# Side-chain swaps in a minibinder for a Verrucomicrobiales ATP-dependent zinc protease

Target, the protease or a domain of it: MRRIFKAVPEAVEASSQEAAASLGLPWRGTGMPRLVIGRREWISLPDLGVSPLNAKTDSGARSSSIHAENVTLSEDEKSVRFTTLNHYNEEIACEAPVVRIGKVRSSTGRARRRIFIETTAVLPGGFSWTILVSLANRSEMLCPMLLGRRALSGFFLIDPQGAHLLGQRRHLPGEKK

Starting binder, 63 residues: MRELLDTFIKTQDGYPFLDAFKKMSKEDKKEMIEMVEEEVKKRKNNKLSYLLFSIRQLFKASQ

Co-folded model of the target and the binder:
Amino acid sequence: MRRIFKAVPEAVEASSQEAAASLGLPWRGTGMPRLVIGRREWISLPDLGVSPLNAKTDSGARSSSIHAENVTLSEDEKSVRFTTLNHYNEEIACEAPVVRIGKVRSSTGRARRRIFIETTAVLPGGFSWTILVSLANRSEMLCPMLLGRRALSGFFLIDPQGAHLLGQRRHLPGEKK
Amino acid sequence: MRELLDTFIKTQDGYPFLDAFKKMSKEDKKEMIEMVEEEVKKRKNNKLSYLLFSIRQLFKASQ
């Protein structure tokens, strides 16, 4: 039987169940076969009009983050405007509802207040889900888009040797133009 | 058929759903995909979106 997606092999899943049982813990698994992804994956954010992005998969970060400049909250702070860059360095003007303004810890451990939005992410192959994303000035970073643990949990296992395992950027919606 | 989807929504366990889906006729698979598509439109639920993705992949592979 052909595997229908890049999921964790069945032997690995059985091993996880057996490990939990031997420790006397209920096996909680994800309830679904998981998709193997690389340290980098192409994504699209269609509700923001941003595609493609070469996203970093980062189990060390709780929250996802996107590079944002010219960040302007509305007067009631219920919406936000910003600009970002896609992989081709095209400037994209974005607007989104604010979900919350909260704390995100930087790589140096310093807490900062960040604007959070929700948006749809789409992977090559067509998986589409809602992610929570903070807006950050990432101009000095190598990675303009980061998928954190909240976005990854339950769906993926990361192969740190892999990149773009789900497919090429041309397989994202709208890319063949 | 609806009972299977309702059970997934309640339990968040996709393995019984996927096992049953694999045994469905081609026509029943199409009907189930449509049912899940409608439910995804109604709910902001990432596990349901992932279920939809999974069964679409299973259906495509069975062609």

The site combines the target's G31–P33 loop, strand residues L35 and G126–T130, and loop residues G125 and F155. The binder's helix 2 meets the G31–P33 loop through G14, Y15 and L18. Its helix 4 lies across the site, presenting N46, K47, Y50, L51, F53 and Q57.

All structures here are models, so every effect on binding is a prediction rather than a measurement. Swaps are always in the binder, and each variant is built from and compared with the parent, the best design up to that point.

## 1. G14→A + Y50→M

G14 forms a backbone hydrogen bond with target G31. Y50 lies against target M32, F127 and F155 and hydrogen-bonds to the backbone of P33 and L35.

Computed binding goes up, and this variant becomes the parent. A14 keeps the backbone bond and adds contact with target M32. M50 gives up the tyrosine's hydrogen bonds but retains its nonpolar neighbors and also packs against target L35. The pose shifts, with binder K47 replacing L51 against target M32 and Q57 losing its bond to target G125. Flexible methionine may suit this greasy patch, and alanine may steady helix 2, but their effects cannot be separated.

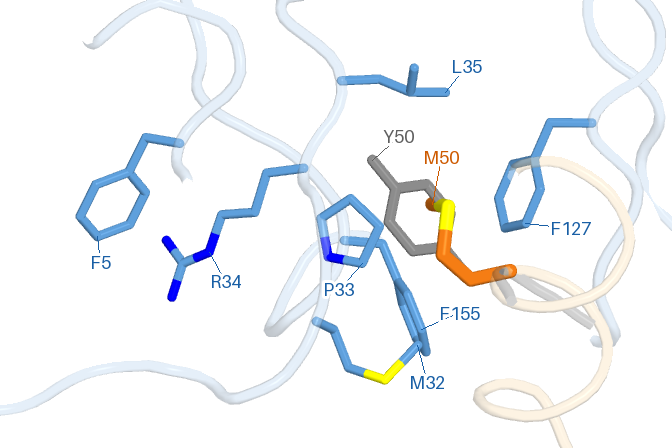
Y50→M among target M32, L35, F127 and F155, with the old side chain gray, the new one orange and target residues blue. These views use one predicted model apiece and draw its polar contacts as dashes; only those that persist from model to model count as bonds in the text.

## 2. S49→N + S54→G

Both serines are on helix 4. S49 grazes target F127 and S128, and S54 grazes target P33.

Computed binding goes down, so the parent stays. N49 gains a hydrogen bond to the backbone of target S128, while G54 has no lasting contact. Glycine removes a side chain and tends to loosen helices, which could outweigh the new bond.

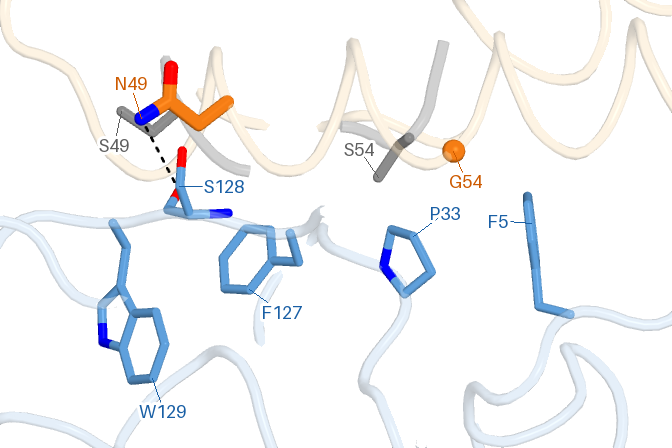
S49→N and S54→G near target F5, P33, F127 and S128.

## 3. D19→P + Q57→L

D19, in helix 2, makes no consistent contact, and Q57 only brushes target G125.

The pair is computed to be strongly unfavorable. Neither new residue engages the target. The pose shifts, A14 moves its backbone bond from target G31 to T30, and Y15 loses its hold on target M32. Proline may distort helix 2 and displace these neighbors.

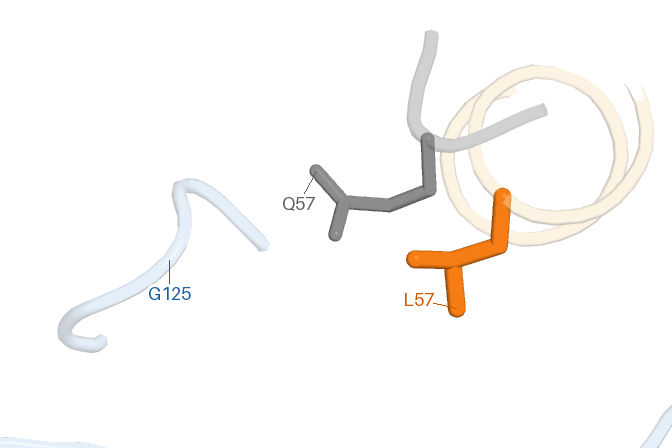
Q57→L beside target G125.

## 4. Q12→K + K47→H + F53→M

Loop residue Q12 skims target G31 and M32. K47 rests on target M32 and F155, and F53 covers target L35, G126 and F127.

Computed binding drops sharply, and the model cannot place the binder reliably. Losing the F53 ring is a plausible cause, but there are no dependable contacts to distinguish the three swaps.

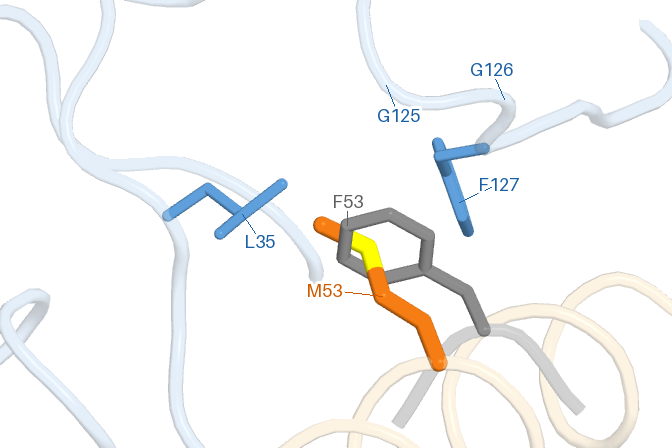
F53→M by target L35, G125, G126 and F127.

## 5. A14→I + F53→L

A14 sits close against target G31 and M32, and F53 spans target L35, G126 and F127.

Computed binding goes far down, with no trustworthy bound arrangement. Branched isoleucine may crowd the close backbone approach, or leucine may fail to replace a flat ring.

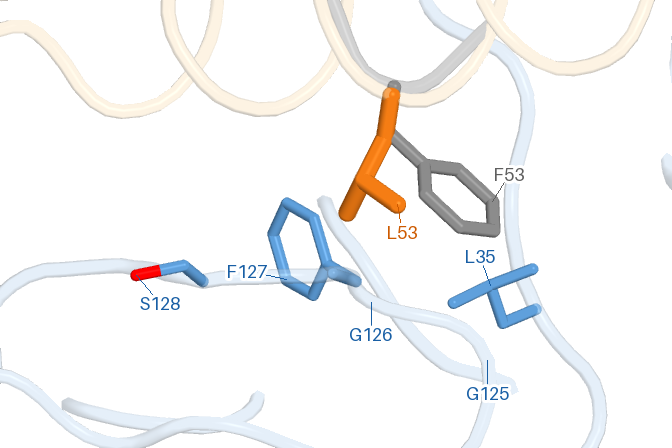
F53→L near target L35, G126 and F127, with the variant laid onto the earlier design's pose.

## 6. S49→N + S54→L

S49 lies at the fringe of target F127 and S128, and S54 makes only glancing contact with target P33.

The combination is computed to be favorable and becomes the parent. N49 bonds to the backbone of target S128, and L54 settles against target F5 and P33. The pose shifts, costing Y15 its hydrogen bond to target M32. Variant 2 differs only at position 54, so leucine is preferred to glycine there, probably because it buries nonpolar surface and supports the helix. The contribution of N49 remains unknown.

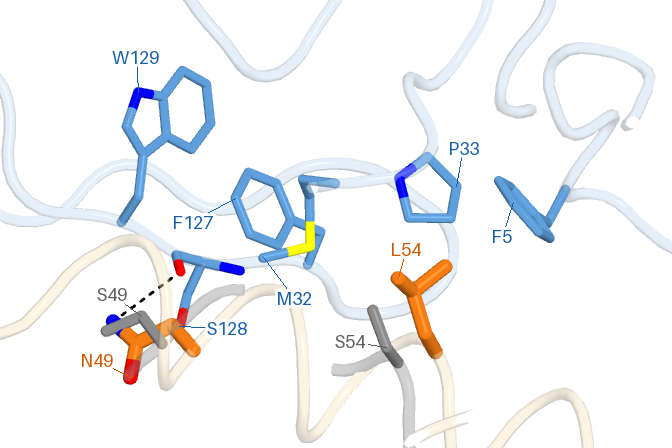
S54→L and S49→N near target F5, P33, F127 and S128.

## 7. Y15→F + F53→V + A61→P

Y15 contacts target E13 and G31–P33, F53 lies over target L35, G126 and F127, and A61 is free of the target.

The result is a large fall in computed binding. F15 keeps the tyrosine's contacts and adds target A14, but V53 reaches only target F127, and P61 makes no contact. Valine seems too short for this position, though proline may also disturb the end of helix 4.

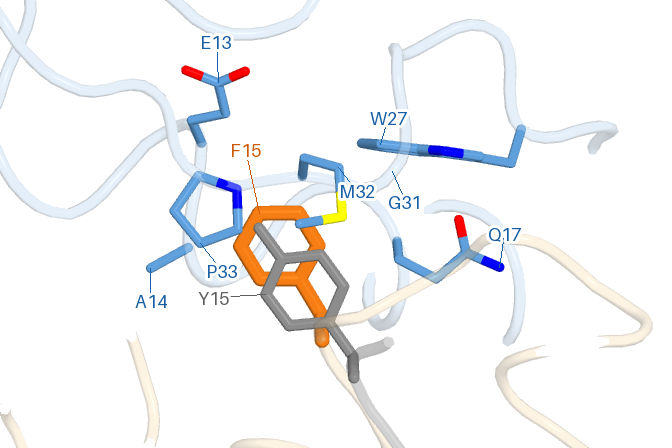
Y15→F among target E13, A14, G31, M32 and P33.

## 8. D13→Y + K44→Y

Both positions are in binder loops. D13 brushes target G31, and K44 forms a salt bridge with target E118.

Computed binding goes down steeply. Y13 leans on target G31, and Y44 contacts and hydrogen-bonds to target T130. However, the salt bridge is gone, and binder N46 no longer packs against T130. The added contacts apparently do not repay those losses.

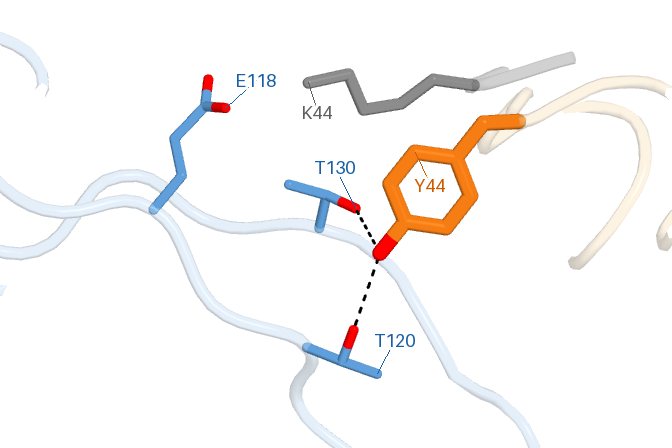
K44→Y near target E118, T120 and T130.

## 9. F53→L + L54→F

These neighbors trade side chains. In the parent, F53 meets target L35, G126 and F127, while L54 meets target F5 and P33.

The exchange is computed to be highly unfavorable. L53 retains only target L35, and F54 lies against target M32, P33 and L35, away from F5. The composition is unchanged, which suggests that the location of the ring matters more than overall hydrophobicity.

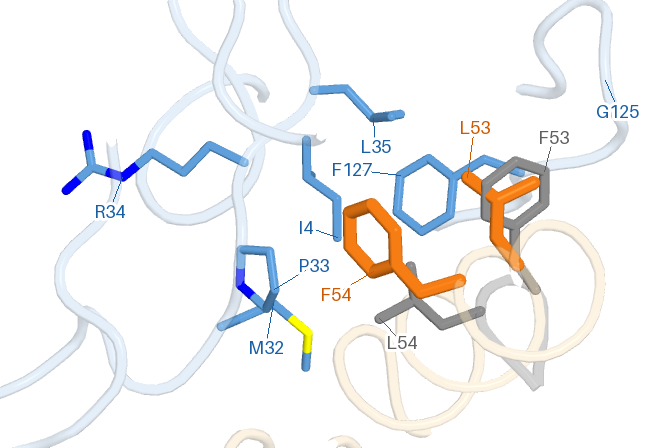
L54→F and F53→L near target M32, P33, L35 and F127.

## 10. K22→D + E31→R + M35→I

K22, on helix 2, forms a salt bridge with target E10. Binder E31 and M35, on helix 3, stay clear of the target.

Computed binding goes up, and all three swaps pass into the new parent. D22 lies against target R3 and forms a salt bridge with it. Helix 4 gains contacts too: L54 with target I4, Q57 with target V8, and L58 with target R3. The charge reversal may help seat the target's N-terminal helix against the binder. R31 and I35 make no contact, but indirect effects cannot be excluded.

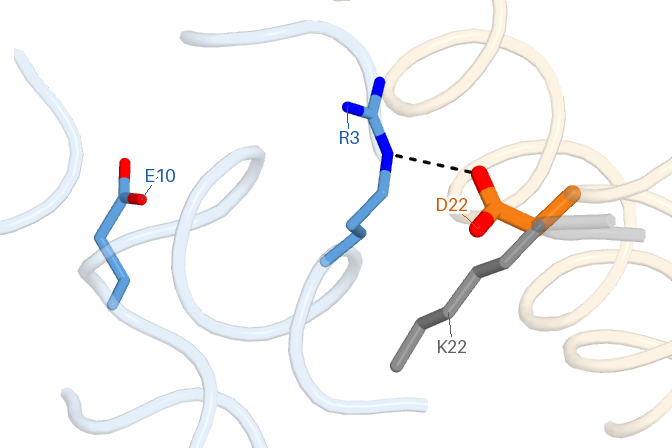
K22→D with target R3 and E10.

## 11. K47→Y + N49→P

K47 lies along target M32 and F155, and N49 bonds to the backbone of target S128.

Computed binding falls a long way. Y47 keeps target M32 but exchanges F155 for G154, and P49 touches target W129 without the S128 bond. K44 loses its salt bridge, and N46 loses target W129 and its bond to T130. Proline may deform this part of helix 4, although the bulkier tyrosine could contribute.

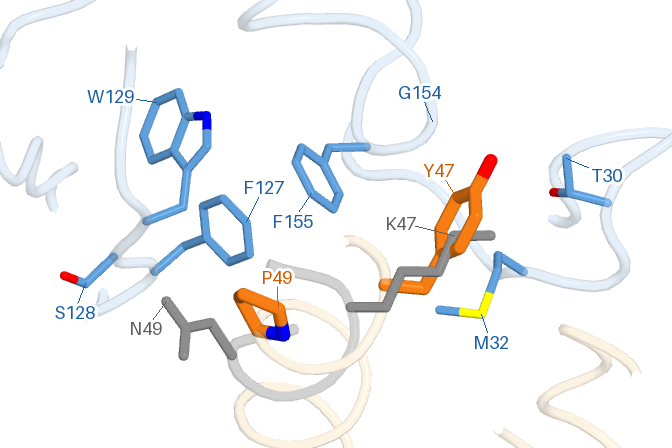
K47→Y and N49→P near target M32, S128, W129, G154 and F155.

## 12. Y15→V + D19→E + D22→E

On helix 2, Y15 touches target F5 and G31–P33, D19 has no regular partner, and D22 pairs with target R3.

These swaps are computed to be unfavorable. V15 only skims target G31, and E19 remains unengaged. E22 grazes target I4 and makes no salt bridge, while L58 loses target R3. Both the missing ring and the longer acid may matter, as keeping the charge does not preserve the ion pair here.

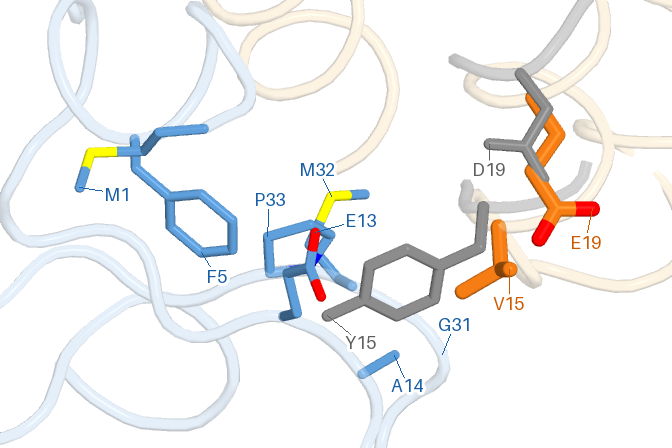
Y15→V and D19→E near target F5, G31, M32 and P33.

## 13. Q12→V + N49→I

Q12 is in marginal contact with target G31, and N49 holds the backbone of target S128.

Computed binding goes down markedly. V12 stays peripheral. I49 touches target F155 but cannot make the side-chain hydrogen bond. N46 also loses target T130, and K47 loses target F155. A branched nonpolar residue seems to disrupt the polar contacts along this strand.

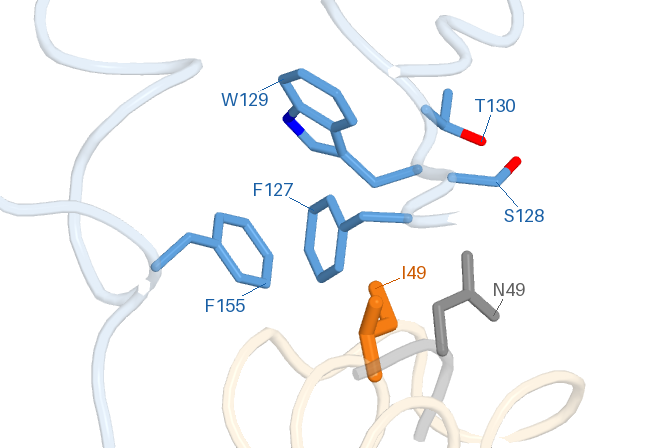
N49→I near target S128, W129, T130 and F155.

## 14. M50→L + Q57→M

M50 nestles among target M32, L35, F127 and F155, and Q57 rests against target V8.

Computed binding goes down. Both replacements keep the same partners, and K47 even gains a hydrogen bond to the backbone of target T30. The contacts do not explain the decline.

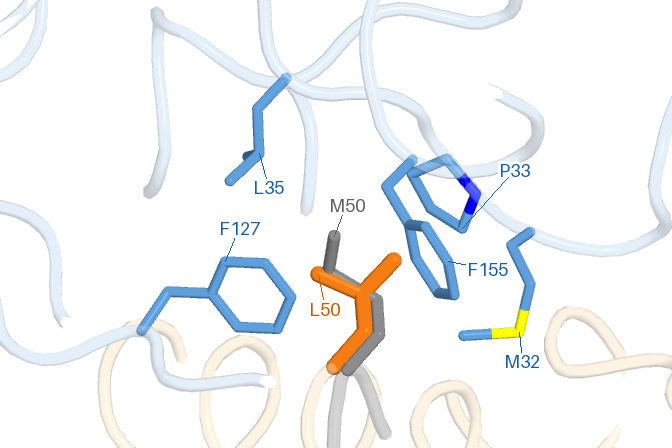
M50→L among target M32, L35, F127 and F155.

## 15. D13→K + M50→F + L54→I

D13 skims target G31, M50 occupies the patch around target M32, L35, F127 and F155, and L54 touches target I4 and P33.

Together the swaps are computed to be very unfavorable. K13 remains marginal, F50 adds target P33, and I54 loses target I4. A rigid ring may fit less well than methionine, as may have been true of the original tyrosine. Isoleucine's different branching could also be responsible.

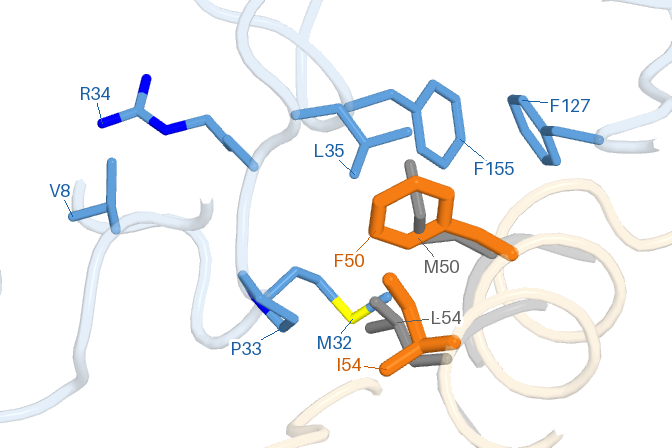
M50→F and L54→I near target M32, P33, L35, F127 and F155.

## 16. Q12→Y + K47→T + L58→F

Q12 grazes target G31, K47 contacts target M32 and F155, and L58 lies against target R3 and I4.

A steep drop in computed binding follows. Y12 only brushes the target loop, T47 loses target F155, and F58 has no stable contact. The K44 salt bridge and the contact of L54 with target I4 also disappear. Threonine may lack the reach needed, while phenylalanine may fit poorly against the target's N-terminal helix.

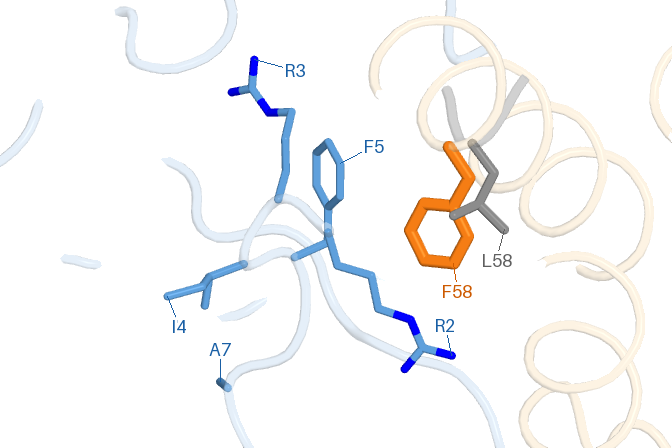
L58→F near target R3, I4 and A7.

## 17. L54→N + Q57→R

L54 sits against target I4 and P33, and Q57 against target V8.

Computed binding goes down heavily, and the binder adopts a different pose. N54 touches target L35 and V36 and bonds to the V36 backbone, while R57 touches target R34 and bonds to its backbone. These bonds apparently cannot replace the parent's nonpolar fit.

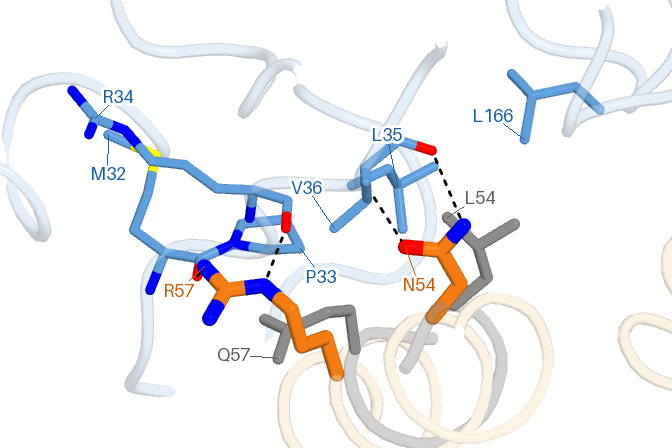
Q57→R and L54→N near target R34, L35 and V36, with the old binder laid onto the new pose.

## 18. Q12→L + N46→I + A61→D

Q12 lightly meets target G31. N46 contacts target W129, T130 and F155 and bonds to the T130 backbone. A61 touches target A7.

The set is computed to be strongly unfavorable. L12 stays peripheral, and I46 lies against target F127, W129 and F155 without the hydrogen bond. D61 forms a salt bridge with target R2, but the pose shifts and both D22 and K44 lose theirs. Removing the N46 anchor or adding a competing acid could each unsettle the interface.

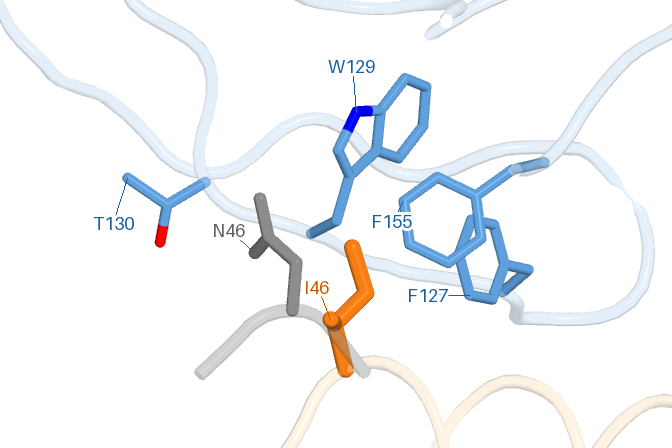
N46→I near target F127, W129, T130 and F155.

## 19. N46→A + F53→R

N46 grips the target strand at W129 and T130 and touches F155. F53 covers target L35, G126 and F127.

Computed binding collapses, leaving no dependable pose. Alanine cannot supply the side-chain hydrogen bond, and arginine brings charge to a nonpolar surface. Either could account for the loss.

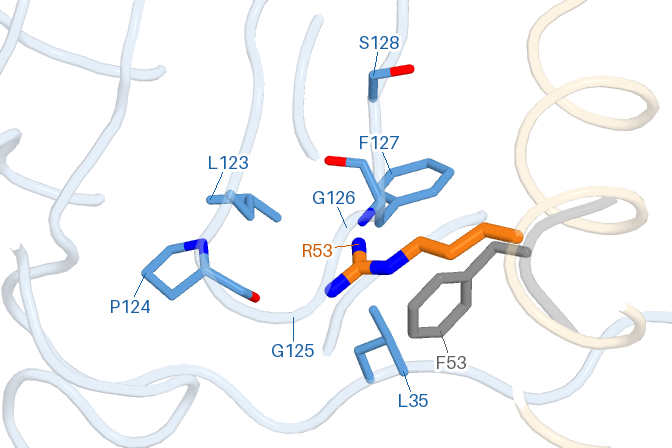
F53→R near target L35, G126 and F127, with the variant laid onto the earlier design's pose.

## The best design and what the target wants

Variant 10 is the best overall, carrying G14→A + K22→D + E31→R + M35→I + S49→N + Y50→M + S54→L. Its computed binding is far above that of the starting binder, and its interface is modeled with confidence.

Final binder: MRELLDTFIKTQDAYPFLDAFDKMSKEDKKRMIEIVEEEVKKRKNNKLNMLLFLIRQLFKASQ

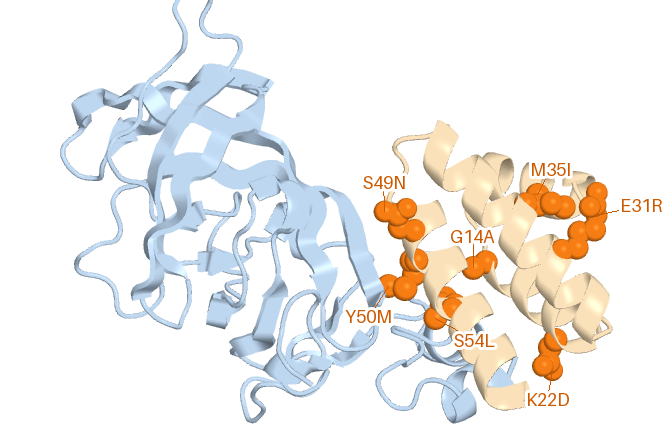
The whole final complex, with the target pale blue, the binder pale orange and side chains that differ from the start shown as orange spheres.

Every variant combines swaps, so most preferences at single positions are inferences.

The predictions favor a nonpolar center on helix 4. Flexible M50 fits among target M32, L35, F127 and F155, aromatic F53 covers target L35, G126 and F127, and L54 meets target I4 and P33. Every variant that replaces F53 is computed to bind far worse. On helix 2, the models favor small A14 close to target G31, an aromatic residue at 15 against target F5 and G31–P33, and the retained L18 against target I4 and P33.

Around this center, the predictions favor well-placed polar groups. Asparagines at 46 and 49 bond to the backbone of target T130 and S128, K44 pairs with target E118, and short, acidic D22 pairs with target R3. The long chain of K47 spans target M32 and F155, while L58 lies against target R3 and I4.

The predictions argue against proline in the contacting helices, nonpolar replacements for the two asparagines, and smaller or charged residues at 53. They also disfavor glycine or a polar residue at 54, and any new contact that comes at the cost of the existing anchors.